# Side-chain changes in a nanobody designed against a ubiquitin-like domain

The target was a ubiquitin-like domain-containing protein from Oscillospiraceae, possibly a single domain of a larger chain.

Target sequence: MVISMKKISVAVTVPALGNIYDFIVPDSLSVAHVQQLMARILCSEYGVQQGAEELSLFDKADGTVLRQECSFRQLGITDGAQLVLM

Starting nanobody (VHH), numbered sequentially along the chain: QVQLQESGGGLVQPGGSLRLSCAASGRTSSTYSDSWFRQAPGKEREFVATAKVRNGATFYADSVQGRFTVSRDNAKNTVYLQMNSLKPEDTAVYYCAIIIRLSPRSYEQYWGQGTQVTVSS

A model of the two together, with the target as the first chain:
Amino acid sequence: MVISMKKISVAVTVPALGNIYDFIVPDSLSVAHVQQLMARILCSEYGVQQGAEELSLFDKADGTVLRQECSFRQLGITDGAQLVLM
Amino acid sequence: QVQLQESGGGLVQPGGSLRLSCAASGRTSSTYSDSWFRQAPGKEREFVATAKVRNGATFYADSVQGRFTVSRDNAKNTVYLQMNSLKPEDTAVYYCAIIIRLSPRSYEQYWGQGTQVTVSS
């Protein structure tokens, strides 16, 4: 049995764009991988030019930066989490 | 190796303003983000505000959004928290914290000792 990918919904504030975006992401992907996907989606769907390599995800509740090598699952990030991409 | 010292706390009436300062010294050249936290008596420490150093981006806890502003003076290596429209529920010890990036995947957090803010008639 292949370990199934659990997906979670996260609300991501992007201060540079002045908006909050909902993303559905597998919780097994690394933060680094998720940041790249988010940057690509924002560019392709909203026409926004973001320097993806300079972006970071923060946990909005405690103000801490998410470690890039960890997955959301490893960090305990669950469905409905509020994050900041900046 | 990094030391943080908060100042600017005090007693203020509701509706008033205060500006907190956080002076950083030591190996601070790779500072990644600056944050403020607060802790009221008998409560857990809560997040207040964060600023990312490289691009100046900021975000705030919902309870202070629109009333508090975080800023940085890079020349003085000092972080500020401007607190306006203060309420009694803002009464707390305020702590600054910084995150130092040691490597692309390694971060370390340092804390100040705190400064008391009391909002009371």

The site centred on target strands carrying the hydrophobic F58, V65, V84 and M86, bordered by charged loop residues including E54, K60 and D62. All structures and binding outcomes were computed, not measured.

## 1. R54S/I99V

Binder R54, in CDR2, formed a salt bridge with target E54, and I99, in CDR3, grazed target V65. When R54S/I99V was introduced, the predicted complex was tighter, and both changes were kept. S54 only brushed target E53, and V99 made no steady contact. The salt bridge appeared dispensable, but these contacts did not explain the gain.

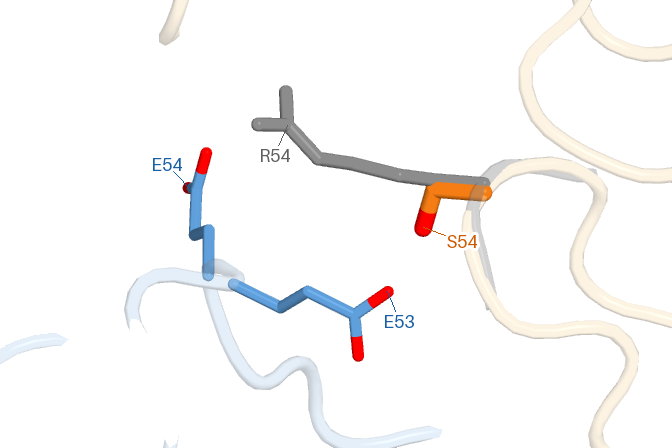
R54S near target E53 and E54, with the old side chain gray, the new one orange and target residues blue. Only one of the repeated predictions is pictured each time, with dashes for its possible hydrogen bonds; the description keeps to bonds found in a majority of the models.

## 2. Y107G

Binder Y107, in CDR3, rested against target V65. Per the model, Y107G probably impaired recognition severely, and it was discarded. G107 made a backbone hydrogen bond to target R67, which apparently could not offset losing the whole side chain or making the loop more flexible.

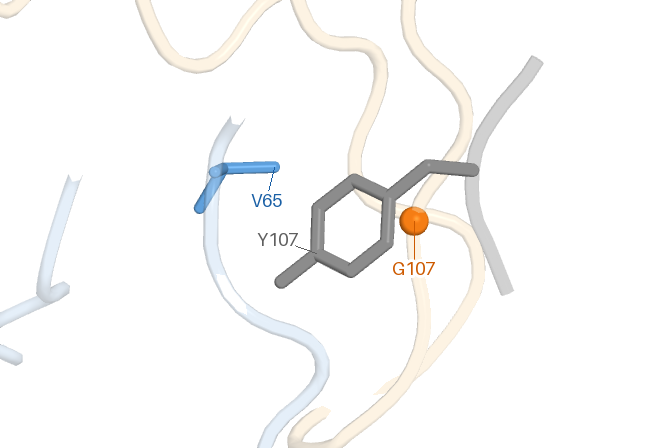
Y107G beside target V65.

## 3. A57G

Binder A57, in CDR2, lay against target M86. Carrying A57G, the binder was predicted to bind like the best design so far, and alanine stayed. G57 scarcely reached M86, suggesting that the methyl contact had contributed little.

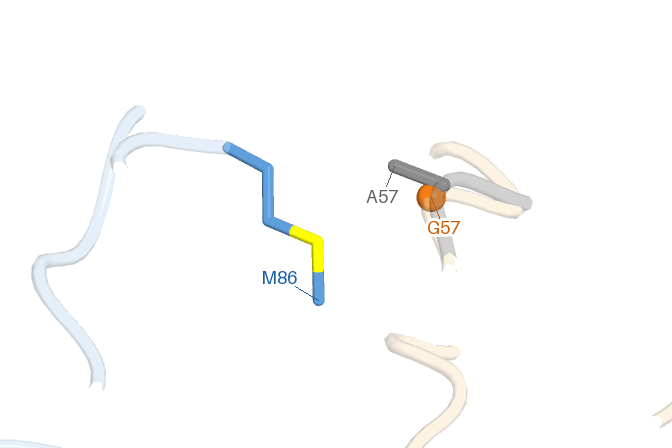
A57G beside target M86.

## 4. Y32W/F59Q

Binder Y32, in CDR1, hydrogen-bonded to target S56 and contacted V65. F59, in CDR2, nestled among target F58, K60, G63, V84 and M86. When Y32W/F59Q was introduced, the predicted complex was far weaker, and the pair was dropped. The mutant could not be placed reliably. A polar glutamine would plausibly fit that largely hydrophobic patch poorly, although W32 may also have contributed.

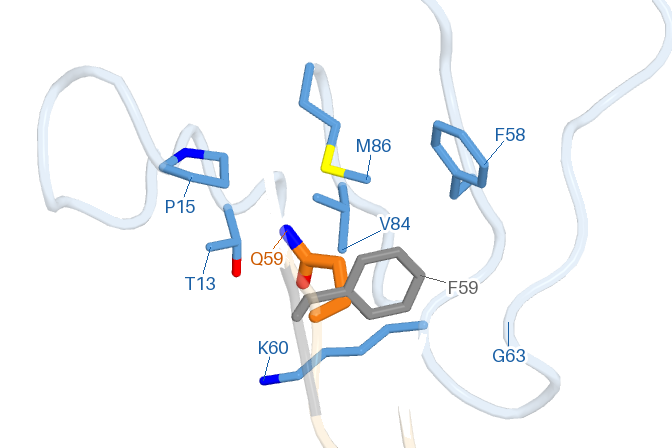
F59Q, laid onto the earlier design's pose, with target T13, P15, F58, K60, G63, V84 and M86.

## 5. F59W

Binder F59, seated in the patch around target F58, V84 and M86, was next changed alone. Per the model, F59W probably impaired recognition severely, so phenylalanine remained. No dependable pose emerged. Tryptophan is aromatic but larger, which suggested that the patch selects for size and shape as well as hydrophobicity.

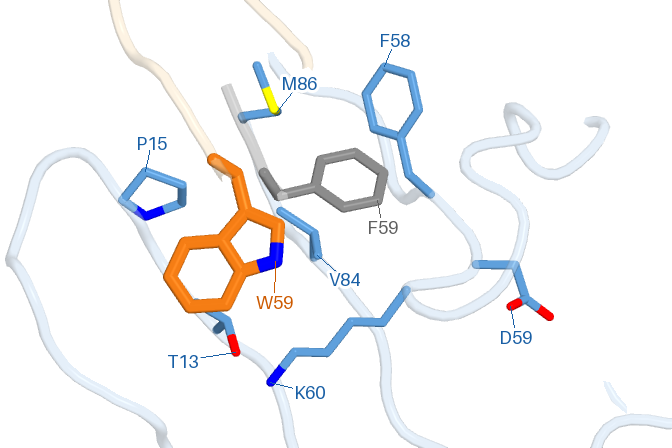
F59W among target T13, P15, F58, D59, K60, V84 and M86.

## 6. N55H/R101H

In the best design so far, N55 in CDR2 contacted target E53, and R101 in CDR3 formed a salt bridge with target E54. Carrying N55H/R101H, the binder was predicted to bind worse, and neither change was kept. H55 leaned on target M86, while H101 had no stable partner. Histidine is shorter than arginine and mostly neutral, so the lost charge pair was a plausible cause, though not an isolated one.

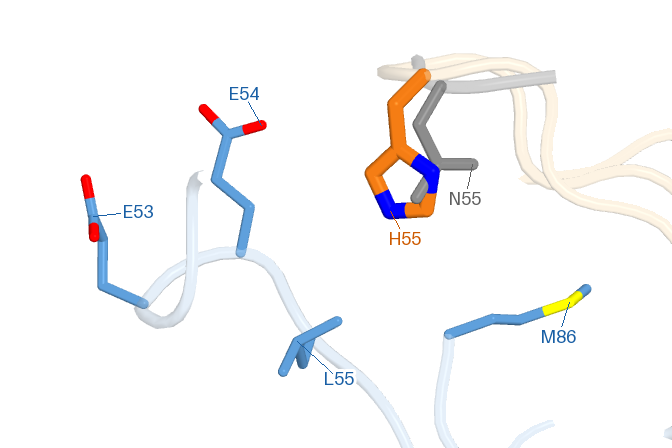
N55H near target E53, E54, L55 and M86.

## 7. K52Q

Binder K52, in CDR2, hydrogen-bonded to target S56 and the backbones of E54 and M86, and also lay against M86. When K52Q was introduced, the predicted complex was far weaker, and lysine was retained. The mutant's placement was uncertain. Shorter and uncharged, glutamine probably could not replace an ammonium group donating hydrogen bonds in several directions.

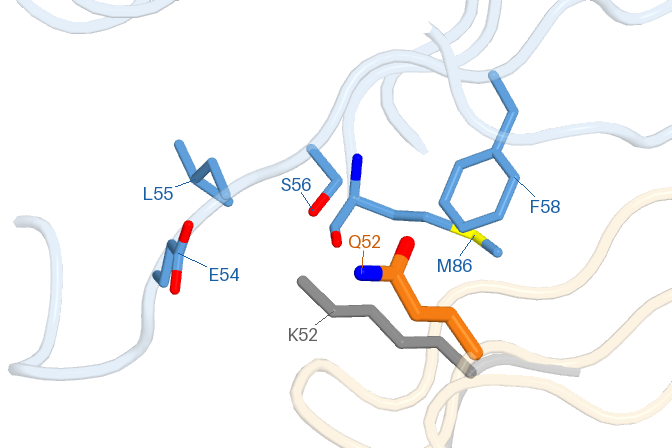
K52Q, laid onto the earlier design's pose, with target E54, L55, S56, F58 and M86.

## 8. S106Y

Binder S106, in CDR3, made glancing contact with target R67. Per the model, S106Y probably left recognition intact, and it was not adopted. Y106 found no consistent partner, so the added ring seemed to lie outside the interface.

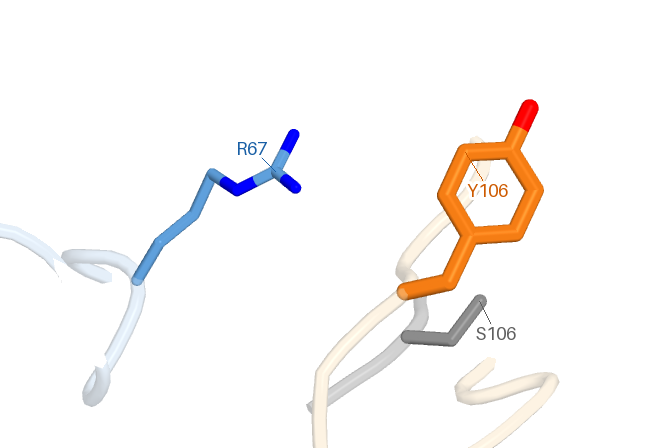
S106Y near target R67.

## 9. K52R

Binder K52 linked target S56 with the backbones of E54 and M86. Carrying K52R, the binder was predicted to bind far worse, and the change was rejected. R52 kept the backbone hydrogen bonds and M86 packing but not the bond to S56. Charge alone seemed insufficient, and the broad, flat guanidinium group may have fitted less well than lysine's compact tip.

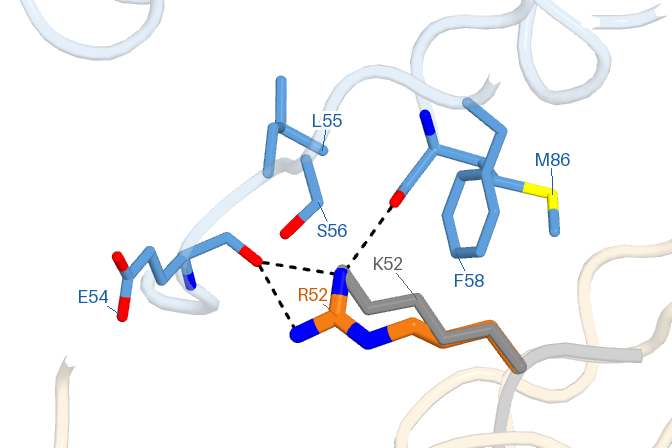
K52R with target E54, L55, S56, F58 and M86.

## 10. A57Y/R105G

Binder A57 contacted target M86, and R105, in CDR3, skimmed target R67 and E69. When A57Y/R105G was introduced, the predicted complex was tighter, and this mutant became the best design so far. Y57 spread across target P15, A16 and M86, whereas G105 made no lasting contact. Wider hydrophobic coverage was a likely reason, though R105G may have contributed. Binder K52 lost its bond to target S56, so that loss alone was unlikely to explain K52R.

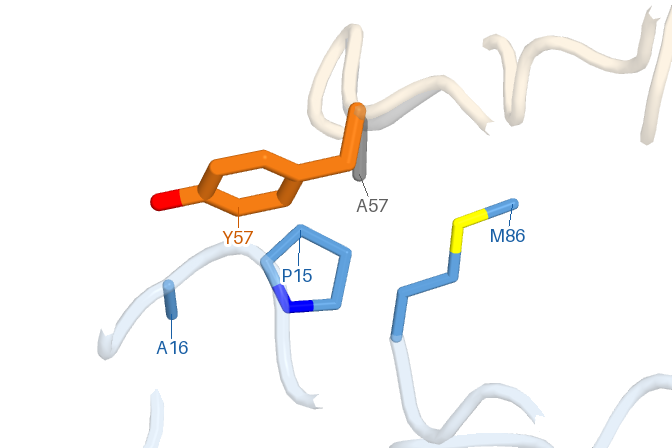
A57Y with target P15, A16 and M86.

## 11. N55G

Binder N55 now only brushed target M86. Per the model, N55G probably impaired recognition, and asparagine stayed. G55 had no steady contact. So small a contact hardly explained the result, and glycine may instead have loosened the CDR2 turn.

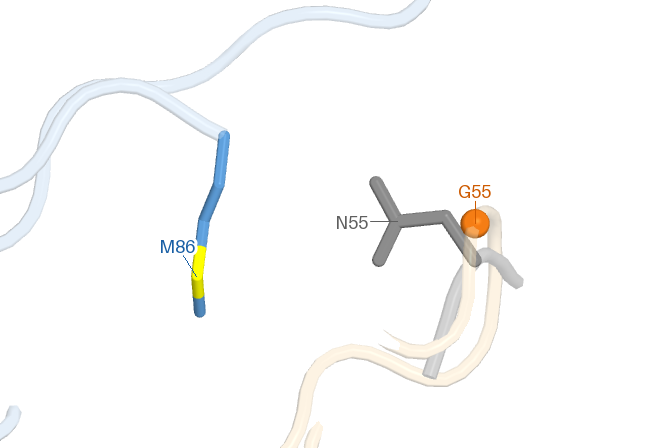
N55G near target M86.

## 12. D34M/Y57A

Binder D34, in CDR1, had no stable target contact, while Y57 covered target P15, A16 and M86. Carrying D34M/Y57A, the binder was predicted to bind far worse, and both changes were discarded. M34 likewise had no partner, and A57 reached only M86. Binder T50 also lost its packing on target F58 and its hydrogen bond to the G63 backbone. Losing the ring probably mattered, but an indirect effect of D34M could not be excluded.

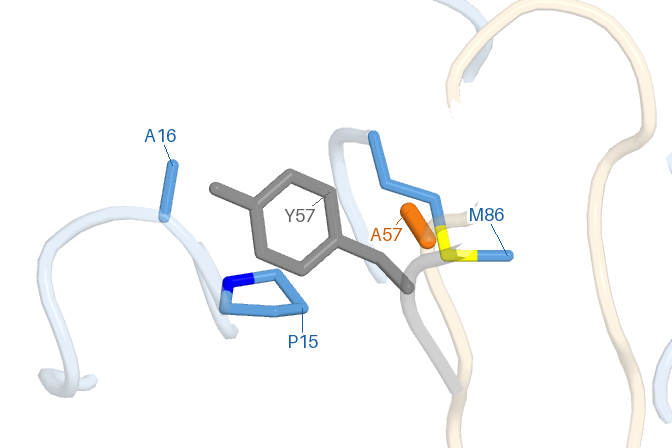
Y57A with target P15, A16 and M86.

## 13. L102R

Binder L102, in CDR3, had no regular contact with the target. When L102R was introduced, the predicted complex was essentially no different, and leucine remained. R102 did not engage the target either, suggesting that the position faced solvent in this pose.

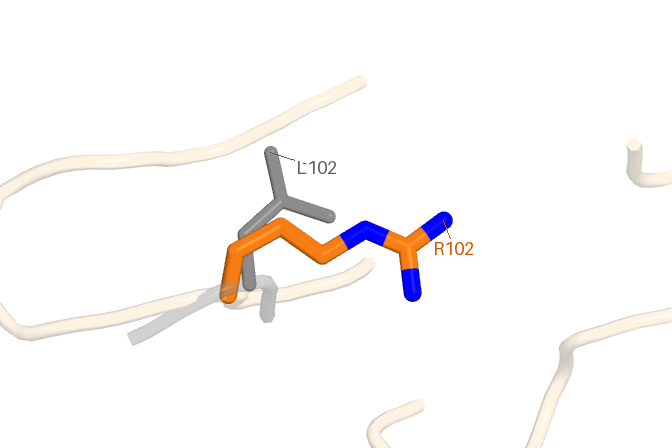
L102R, with no target residue close enough to be drawn.

## 14. Y57V

The ring of binder Y57 lay over target P15, A16 and M86. Per the model, Y57V probably impaired recognition, so tyrosine was retained. V57 still met P15 and M86 but missed A16. This single change supported the inference that position 57 benefited from a side chain large enough to span the patch.

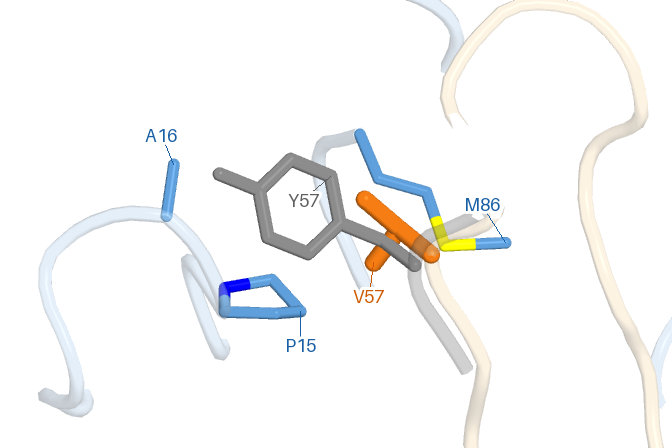
Y57V with target P15, A16 and M86.

## 15. Y107R

Binder Y107 rested on target V65. Carrying Y107R, the binder was predicted to bind better than the best design so far, and the change was kept. R107 only grazed target D62 and T64, but the pose shifted. Binder S33 gained packing on target F58, and K52 regained its hydrogen bond to target S56 and packed against it. The bond from binder Y32 to target S56 and the salt bridge from binder D62 to target K60 disappeared. The gain probably came from this reseating, and the earlier Y107G penalty could not have been due simply to lost V65 packing.

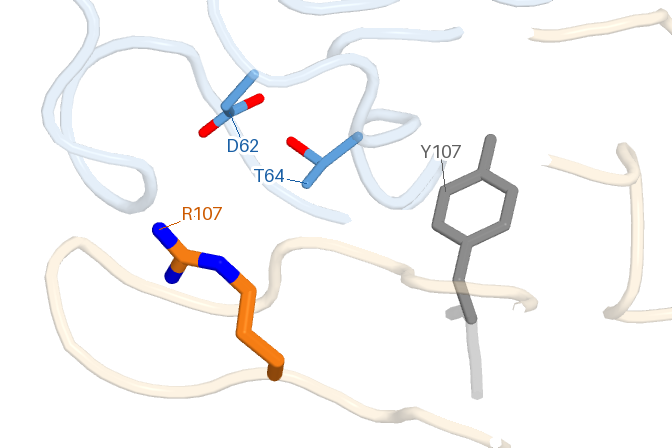
Y107R near target D62 and T64, with the old binder laid onto the new pose.

## 16. Y32F/S103G

Binder Y32 now lacked a steady contact, and S103, in CDR3, lightly touched target Q74 and L75. When Y32F/S103G was introduced, the predicted complex was about as tight, and neither change was adopted. F32 brushed target V65, and G103 stayed near Q74 and L75. Neither hydroxyl appeared important in this pose.

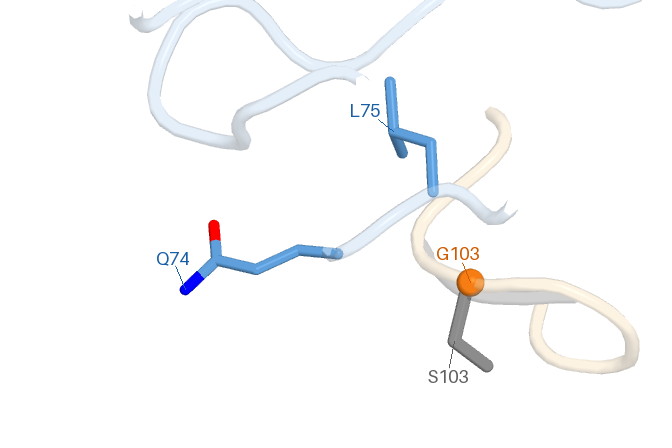
S103G near target Q74 and L75.

## 17. S33A/N55G

Binder S33, in CDR1, lay against target F58, and N55 skimmed target M86. Per the model, S33A/N55G probably impaired recognition severely, and it was rejected. A33 still met F58, G55 had no stable partner, and the pose moved. Binder Y32 engaged target S56 as K52 let go of it, R107 formed a salt bridge with target E54, and V99 left target T64. N55G had already been unfavorable alone in an earlier design, so the share of S33A remained uncertain.

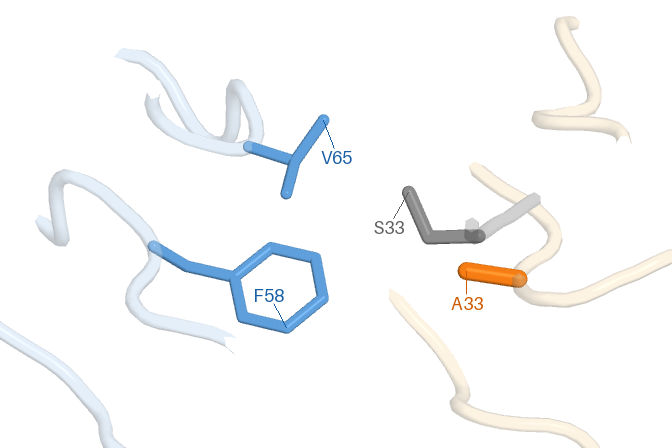
S33A with target F58 and V65.

## Final design and what the target favors

The best design overall was mutant 15, which carried R54S/A57Y/I99V/R105G/Y107R. It had a confidently modelled interface and was predicted to bind far better than the starting nanobody.

Final sequence: QVQLQESGGGLVQPGGSLRLSCAASGRTSSTYSDSWFRQAPGKEREFVATAKVSNGYTFYADSVQGRFTVSRDNAKNTVYLQMNSLKPEDTAVYYCAIVIRLSPGSREQYWGQGTQVTVSS

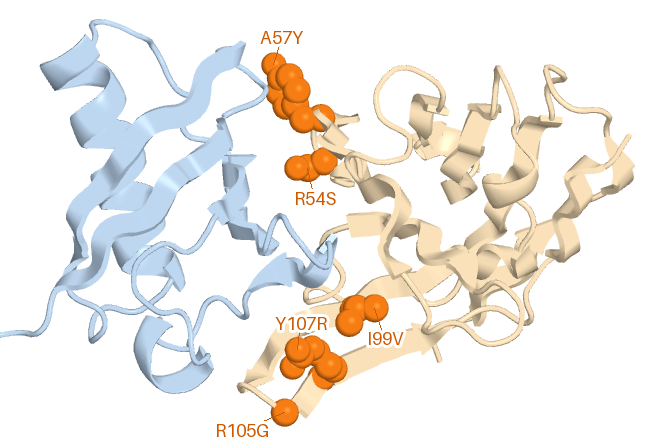
The final complex, with the target pale blue, the binder pale orange and side chains that differ from the start as orange spheres.

The predictions favored a closely fitted CDR2, with lysine at 52 to bond with target S56 and the E54 and M86 backbones, a large aromatic such as tyrosine at 57 over P15, A16 and M86, and phenylalanine at 59 against F58, V84 and M86. Binder S33 and T50 also contacted target F58, while framework F47 met D62 and G63.

CDR3 supplied the rest of the modelled interface, with arginine favored at 107, apparently through its effect on the pose. Binder V99 and R101 paired backbone to backbone with target V65, and R101 also with R67. The R101 side chain formed a salt bridge with target D59 and lay against L66 and L75, while binder I100, L102 and P104 added nonpolar packing around target V65, R67 and L75.

The predictions argued against glutamine or arginine at 52, tryptophan at 59, a smaller residue in place of Y57, and glycine at 55 or 107. Even substitutions that preserved charge or aromatic character were disfavored at 52 and 59, where shape appeared to matter as much as chemistry.